The target was the putative HTH-type transcriptional regulator GlxA from Streptomyces.

Target sequence: MEEDLGRDAALTIARHLVVFLRRPGNQAQFSAQLAAQTAHREPLRDVQRFITERPDADLSVEALATRARLSPRHFARAFRSETGMTPGRYVDRIRLEHARRLLEDTADGIEEISRTSGYGTPEAMRRAFVKTLGTPPAEYRRRFRTATTS

Starting minibinder sequence: MSERERENRRLLRAYLRIFLESARNGQLYIGFFAARELRRIGLEEEARWFRELAYGEREEAIEAIKARLRQ

Here is the predicted structure of the unmutated complex.
Amino acid sequence: MEEDLGRDAALTIARHLVVFLRRPGNQAQFSAQLAAQTAHREPLRDVQRFITERPDADLSVEALATRARLSPRHFARAFRSETGMTPGRYVDRIRLEHARRLLEDTADGIEEISRTSGYGTPEAMRRAFVKTLGTPPAEYRRRFRTATTS
Amino acid sequence: MSERERENRRLLRAYLRIFLESARNGQLYIGFFAARELRRIGLEEEARWFRELAYGEREEAIEAIKARLRQ
Repeated sequence: MEEDLGRDAALTIARHLVVFLRRPGNQAQFSAQLAAQTAHREPLRDVQRFITERPDADLSVEALATRARLSPRHFARAFRSETGMTPGRYVDRIRLEHARRLLEDTADGIEEISRTSGYGTPEAMRRAFVKTLGTPPAEYRRRFRTATTS
Repeated sequence: MSERERENRRLLRAYLRIFLESARNGQLYIGFFAARELRRIGLEEEARWFRELAYGEREEAIEAIKARLRQ
């Protein structure tokens, strides 16, 4: 059973950080990054929570940087240091997970899911699903329901 | 090792092979279905690993699965 998106996203982020920190050679770099990140930790954690809670919001690098009170370039560097991935990849990941859970857990239509997950249109969501997962959203739902009703 | 542990290891290896073939075919979504079954039988860390790969890059997933199967 999958937890809600907020908790799953937090656990996913934590696991990525653990994997990143375990890489050879990262201990010395991590110590320097930890000291530098102390000043930015709370704004960056707020951005991560916001992405999870509002995948349908304006999540452009500019908007997220403004929320963190950083320039876009400083934000992108700090975010990558904190999470191990670019803001764009992080947003894409969270939106995809949000849509995937709705396809599994609800009867909501494709148009509604595309809006609430932040894709805006069914076509944008379809492109993301095909690119990353190799199947369109409607087909994903059909296959999921067949696998779980048997 | 117990009979259940031996069976779980055999099942994990079967799911690894299924996921590998699906990843080669560009169907990473299969990893979510395998993860659901792995979680159902109590292999939660393995299920999480499958989900992480399903969201990732195809070639990285293929290499990771191959490496795991060699263990």

All structures and changes in binding described here were computed for each variant, not measured.

The first candidate introduced F33Y/R48E/E52D into the starting binder, which served as the initial working design. F33, in binder helix 2, had packed against target Y140, R143 and F144. In helix 3, E52 had formed a salt bridge with target R93, while R48 had no steady contact. The variant was predicted to bind far less avidly than the working design and was dropped. No reliable pose emerged. An added hydroxyl at 33 or a shorter acid at 52 may have fitted poorly, but the mutations were not separated.

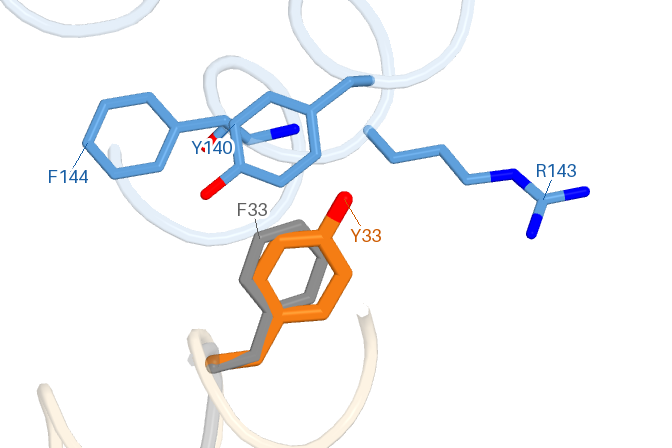
F33Y overlaid on the earlier pose near target Y140, R143 and F144, with the old side chain gray, the new one orange and target residues blue. Here and below, any dashes link polar atoms that lie close in one sampled model; the text follows the consensus of the predictions, so the two can differ.

The next candidate, F33I, replaced the same ring on target Y140, R143 and F144 with a branched aliphatic side chain. Predicted binding was better, and this became the working design. I33 packed against target F144 and A147, while binder F32 gained contact with Y140 and binder R36 hydrogen-bonded to the F144 backbone. The smaller side chain may have let its neighbours settle against the target, outweighing a new approach of binder R51 to the like-charged target R100.

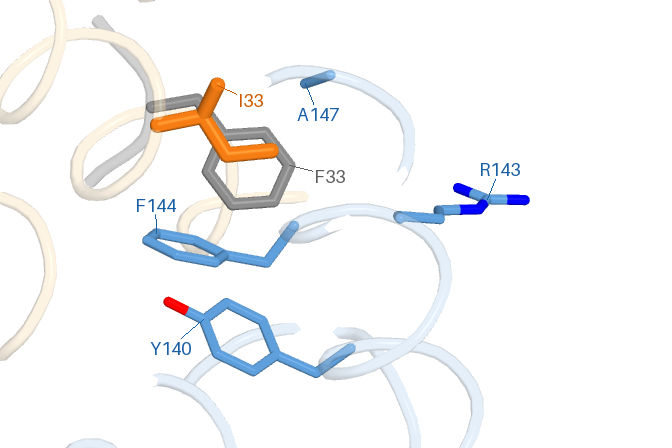
F33I with target Y140, R143, F144 and A147.

R36M changed the helix 2 arginine that lay against target F144 and hydrogen-bonded to its backbone. If this mutation were made, binding would probably be severely compromised, so it was not kept. The complex could not be modelled with confidence. Methionine cannot donate a side-chain hydrogen bond, which may have mattered in this version of the binder.

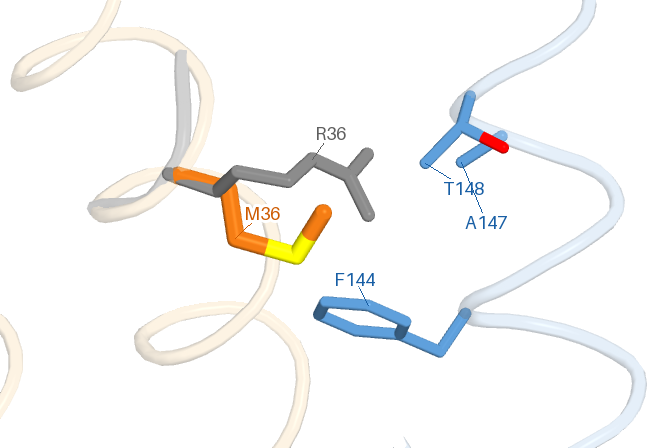
R36M overlaid on the earlier pose near target F144, A147 and T148.

A54L enlarged a helix 3 alanine that only grazed target T132 and L133. The mutation sharply lowered predicted affinity and was discarded. No dependable pose was found. Leucine may have needed more room than this position offered, whether against the target or within the binder.

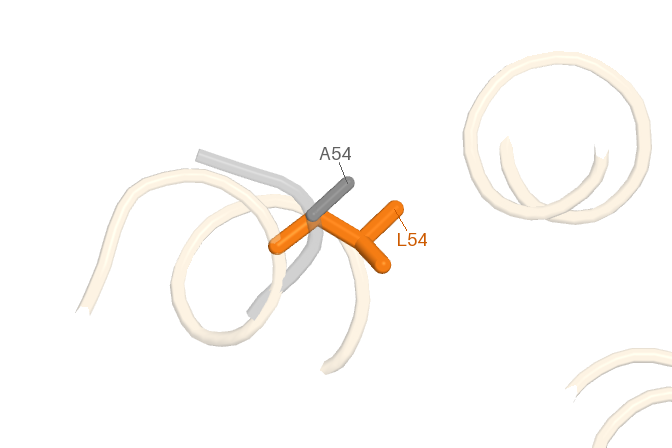
A54L overlaid on the earlier pose, with no target residue close enough to draw.

Y29L/R40Q/A54G altered two positions in helix 2 and one in helix 3. Y29 had packed against target L133, T135, Y140 and R143, hydrogen-bonded to R143, and made a backbone-to-backbone hydrogen bond with L133. R40 had no steady contact, and A54 lay at the edge of target T132 and L133. The combination was a major setback for predicted binding and was set aside. It gave no trustworthy pose. Loss of the tyrosine was a plausible cause, although glycine could also have destabilized helix 3.

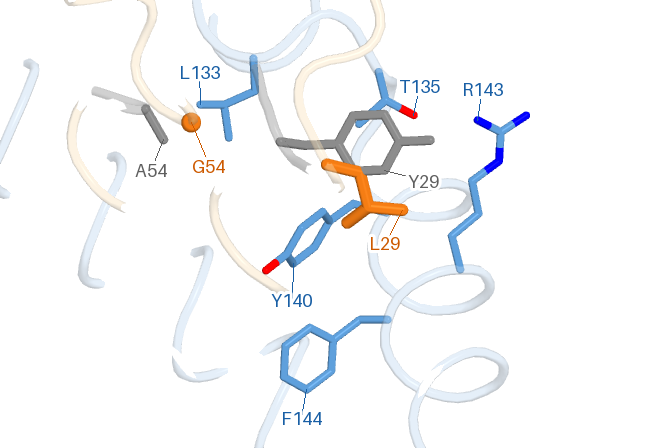
Y29L and A54G overlaid on the earlier pose near target L133, T135, Y140, R143 and F144.

R36A truncated the arginine that packed on target F144 and bonded to its backbone. Following this mutation, predicted binding was reduced, and the working design retained R36. A36 still touched F144 but made no hydrogen bond, which could account for the loss. The contacts did not explain why alanine fared less badly than methionine.

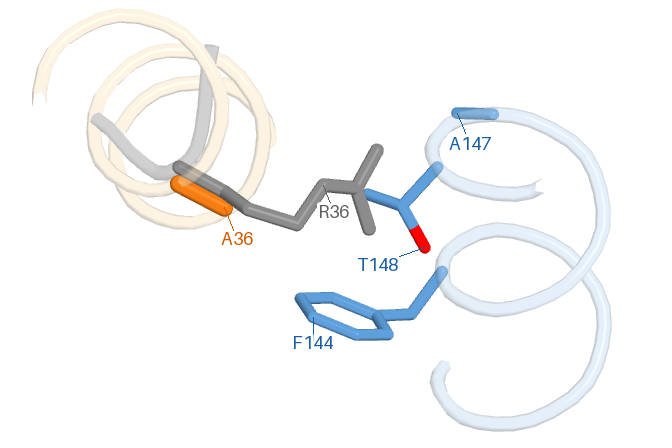
R36A with target F144, A147 and T148.

Y55Q removed a helix 3 ring that rested on target R93, L96 and E97 and hydrogen-bonded to R100. The variant was expected to bind much less avidly than the working design and was not pursued. Its placement on the target was uncertain. Glutamine can form hydrogen bonds, but it probably could not replace a broad ring covering a leucine and the aliphatic parts of charged side chains.

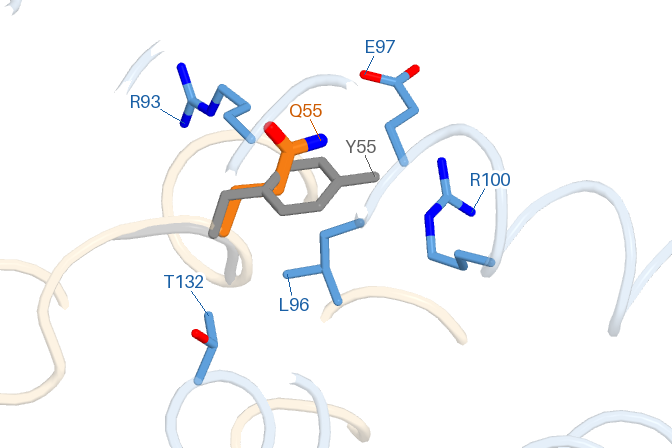
Y55Q overlaid on the earlier pose near target R93, L96, E97, R100 and T132.

G56N added a side chain at a binder loop position with no steady target contact. Modelled binding surpassed that of the working design, and the mutation was carried forward. N56 made no steady contact either, but the pose shifted. Binder L28 gained packing on target L133 and binder R36 on A147, while I33 lost its contact with F144. The benefit was presumably indirect, perhaps through a change in loop conformation.

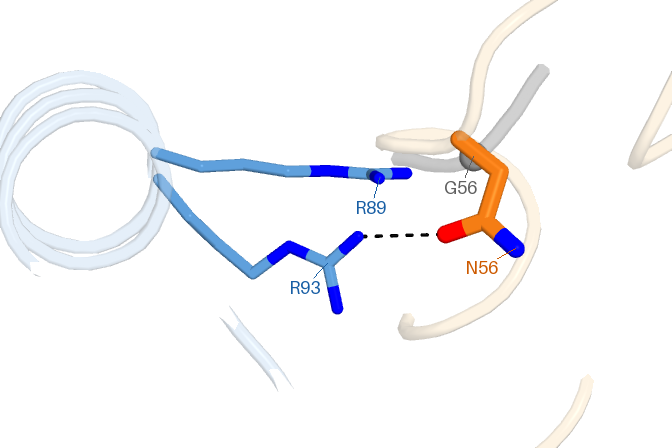
G56N with target R89 and R93.

L28M changed a helix 2 leucine that packed against target L133 and shared a backbone hydrogen bond with it. With this mutation, binding would probably be greatly impaired, and the candidate was dropped. No credible pose was obtained. Methionine is also hydrophobic and has the same backbone groups, so the earlier contacts offered no clear explanation.

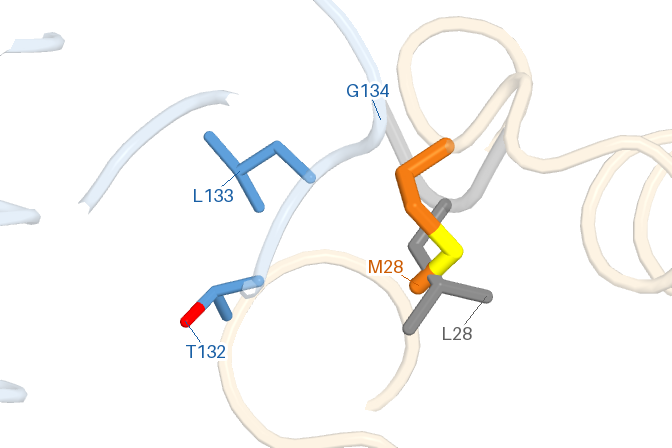
L28M overlaid on the earlier pose near target T132, L133 and G134.

A54Y placed an aromatic ring where alanine had just brushed target T132 and L133. It lowered computed affinity steeply and was not retained. The binder could not be placed reliably. As with leucine, crowding was the simplest interpretation.

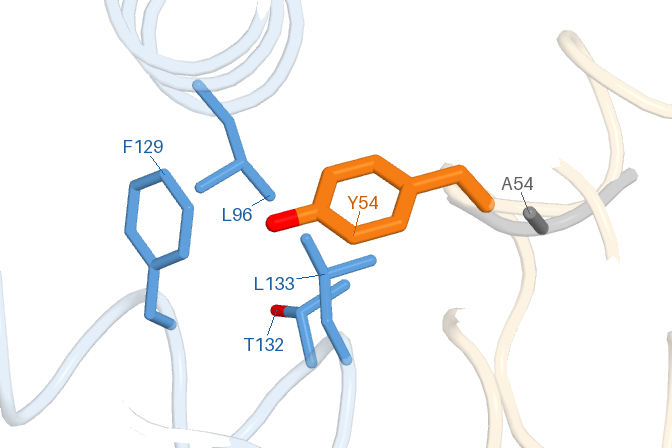
A54Y overlaid on the earlier pose near target L96, F129, T132 and L133.

Y29I replaced the tyrosine that spanned target L133, T135, Y140 and R143 and hydrogen-bonded to R143. Introduced into the working design, it was a large setback for predicted binding and was discarded. No well-defined complex resulted. Isoleucine lacks both the reach of the ring and its hydroxyl, and either loss may have contributed.

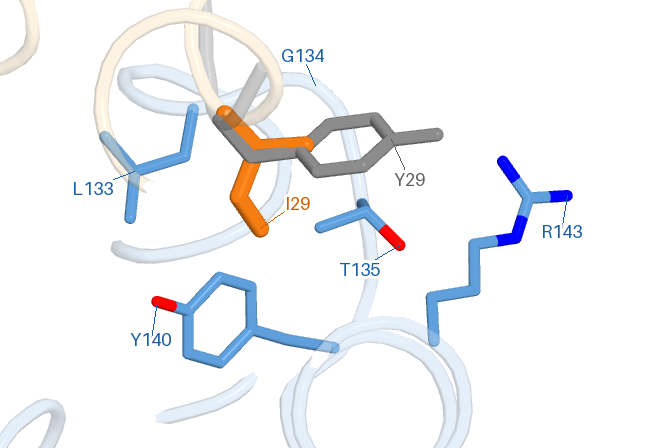
Y29I overlaid on the earlier pose near target L133, G134, T135, Y140 and R143.

L28M/R36I/R39E changed three helix 2 residues. L28 had packed on target L133 and bonded to its backbone, and R39 had no steady target contact. R36 had packed against target F144, A147 and T148, hydrogen-bonding to T148 and to the backbones of the other two. Following these mutations, predicted binding was enhanced, and the candidate became the working design. The pose was different. M28 kept both interactions with L133, I36 packed on F144 and T148 without hydrogen bonds, and E39 had no steady contact. Nonpolar packing at 36 may have suited the new pose, but no single mutation could be credited. The contrast with L28M alone indicated that its effect depended on the surrounding sequence.

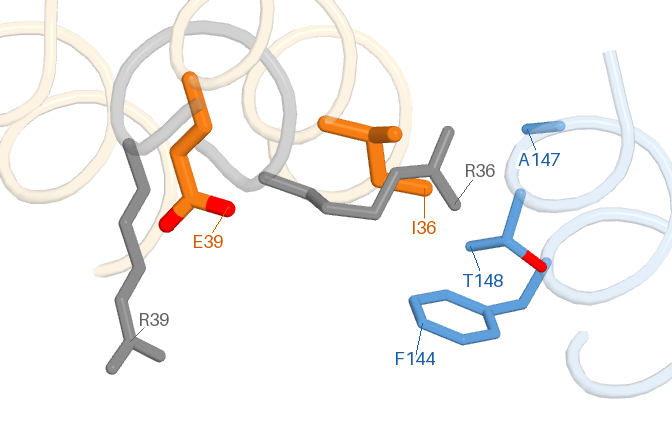
R36I and R39E with target F144, A147 and T148.

Q27H/E37I/Y55F combined two peripheral changes with the removal of a hydroxyl. Binder Q27, in a loop, had lightly touched target L133, and E37, in helix 2, had lightly touched A147. Y55 had packed on target R93, L96, E97 and R100 and hydrogen-bonded to R100. The variant was predicted to bind far less avidly and was set aside. It yielded no reliable pose. Phenylalanine cannot make the bond to R100, a possible cause, but the other mutations could not be excluded.

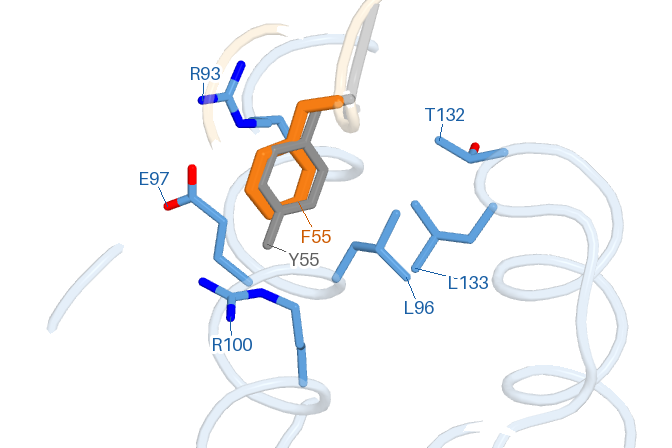
Y55F overlaid on the earlier pose near target R93, L96, E97, R100, T132 and L133.

A54Q put a flexible, polar side chain in place of the alanine bordering target T132 and L133. Computed binding was much worse than that of the working design, which kept A54. The pose was again unresolved. Aliphatic, aromatic and polar replacements had now fared alike, suggesting a limit on size.

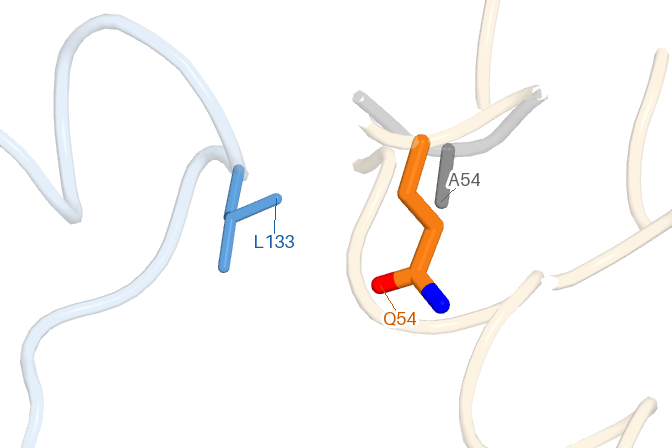
A54Q overlaid on the earlier pose near target L133.

E37N shortened and neutralized a helix 2 glutamate in marginal contact with target A147. If it were made, binding would probably be about the same, and the working design was left unchanged. N37 had no steady contact, suggesting that the glutamate had contributed little to the interface.

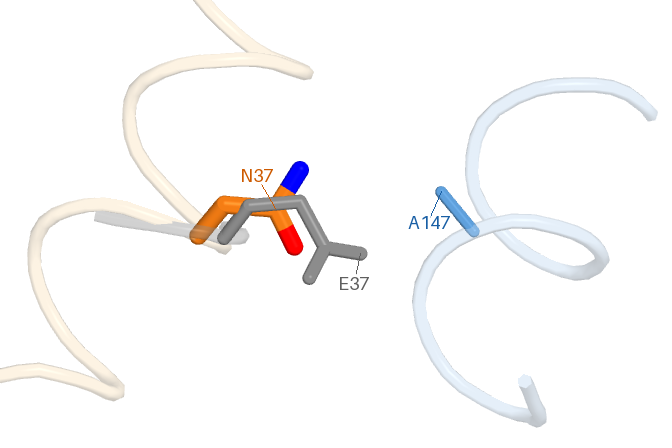
E37N with target A147.

Y29L, this time alone, replaced the tyrosine that lay across target L133, T135, Y140 and R143 and bonded to R143. It greatly lowered predicted affinity and was dropped. No convincing pose was found. Together with Y29I, this suggested that a hydrophobic side chain alone was not enough at this position.

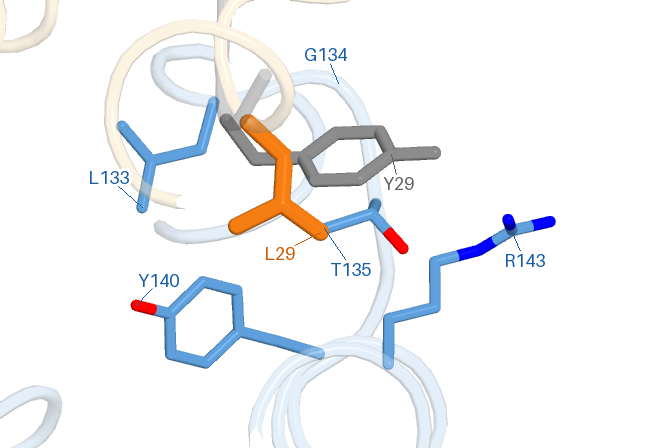
Y29L overlaid on the earlier pose near target L133, G134, T135, Y140 and R143.

I33F restored the original ring where isoleucine now packed on target F144. The reversion was roughly neutral for predicted binding and was not adopted. F33 packed against target Y140, R143 and F144 in a shifted pose. Binder N56 gained a hydrogen bond to target R93, and binder E60 a salt bridge with target R89. However, binder I36 lost its packing on T148, and binder R40 lost a hydrogen bond to the A147 backbone. These changes appeared to offset one another, so the earlier advantage of isoleucine seemed to depend on context.

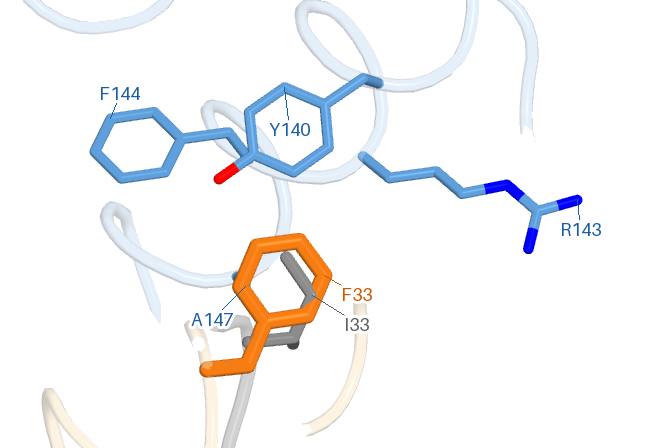
I33F with target Y140, R143, F144 and A147.

Y29W/E37V/E52R enlarged the ring that contacted target L133, T135, Y140 and R143, replaced the glutamate grazing target A147, and reversed the charge paired with target R93. Following these mutations, modelled binding was strongly reduced, and none was kept. W29 preserved the packing and the backbone bond to L133 but lost the hydrogen bond to R143. V37 had no steady contact, and R52 merely brushed R93. As the pose shifted, binder Y55 gained packing on L133, binder R51 approached target R100, and binder R40 lost its bond to A147. Lost polar interactions and repulsion between arginines probably contributed, although their shares were unknown.

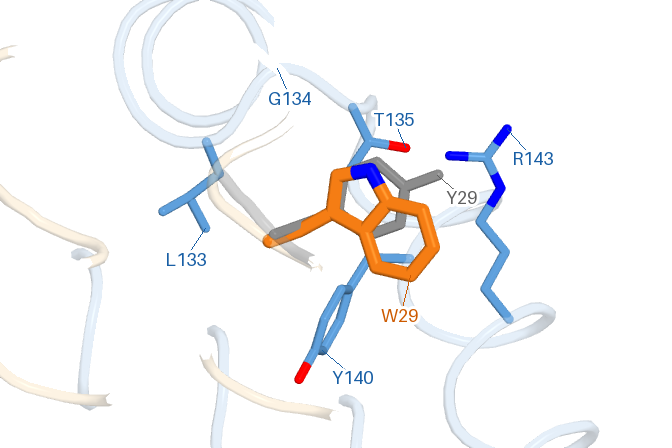
Y29W with target L133, G134, T135, Y140 and R143.

F32Y added a hydroxyl to the helix 2 ring packed against target R100, L133 and Y140. The variant was expected to bind much less avidly than the working design and was discarded. It could not be positioned with confidence. The hydroxyl may have been crowded, or buried without a hydrogen-bonding partner.

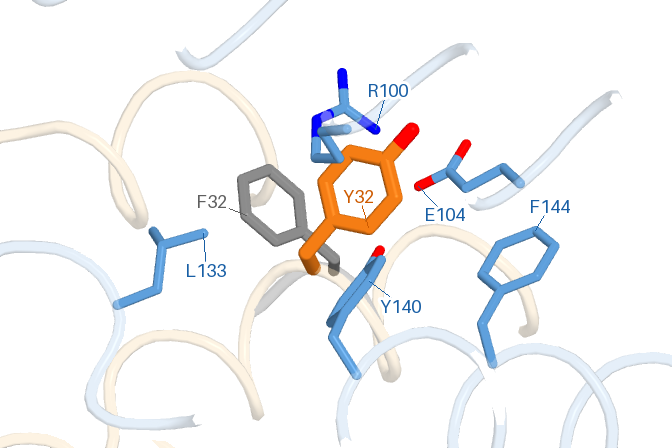
F32Y overlaid on the earlier pose near target R100, E104, L133, Y140 and F144.

The best design overall carried L28M/F33I/R36I/R39E/G56N. It had a confidently modelled interface and was predicted to bind far better than the starting binder.

Final sequence: MSERERENRRLLRAYLRIFLESARNGQMYIGFIAAIELERIGLEEEARWFRELAYNEREEAIEAIKARLRQ

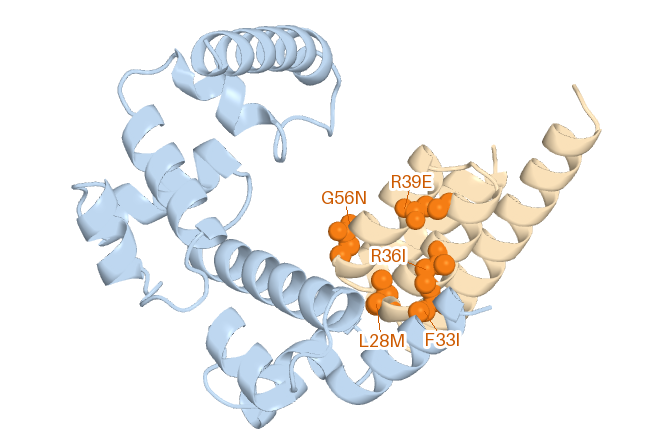
The final complex, with the target pale blue, the binder pale orange and side chains that differ from the start shown as orange spheres.

The predictions favored an interface built on three binder rings: Y29 across target L133, T135, Y140 and R143, F32 against R100, L133 and Y140, and Y55 over R93, L96, E97 and R100. Both tyrosines also made hydrogen bonds, to R143 and R100 respectively. Around this core, the favored design had backbone bonds from binder residues 28 and 29 to target L133, a glutamate at 52 facing target R93, and R40 bonded to the backbones of target A147 and T148. Target F144 accepted isoleucine or phenylalanine at binder position 33. M28 and I36 were supported only together and with E39, while N56 appeared to help indirectly. The predictions disfavored aliphatic residues at 29, tyrosine at 32, glutamine at 55 and enlargement of A54. Removing the Y55 hydroxyl or changing E52 also looked risky, although these changes were examined only alongside others.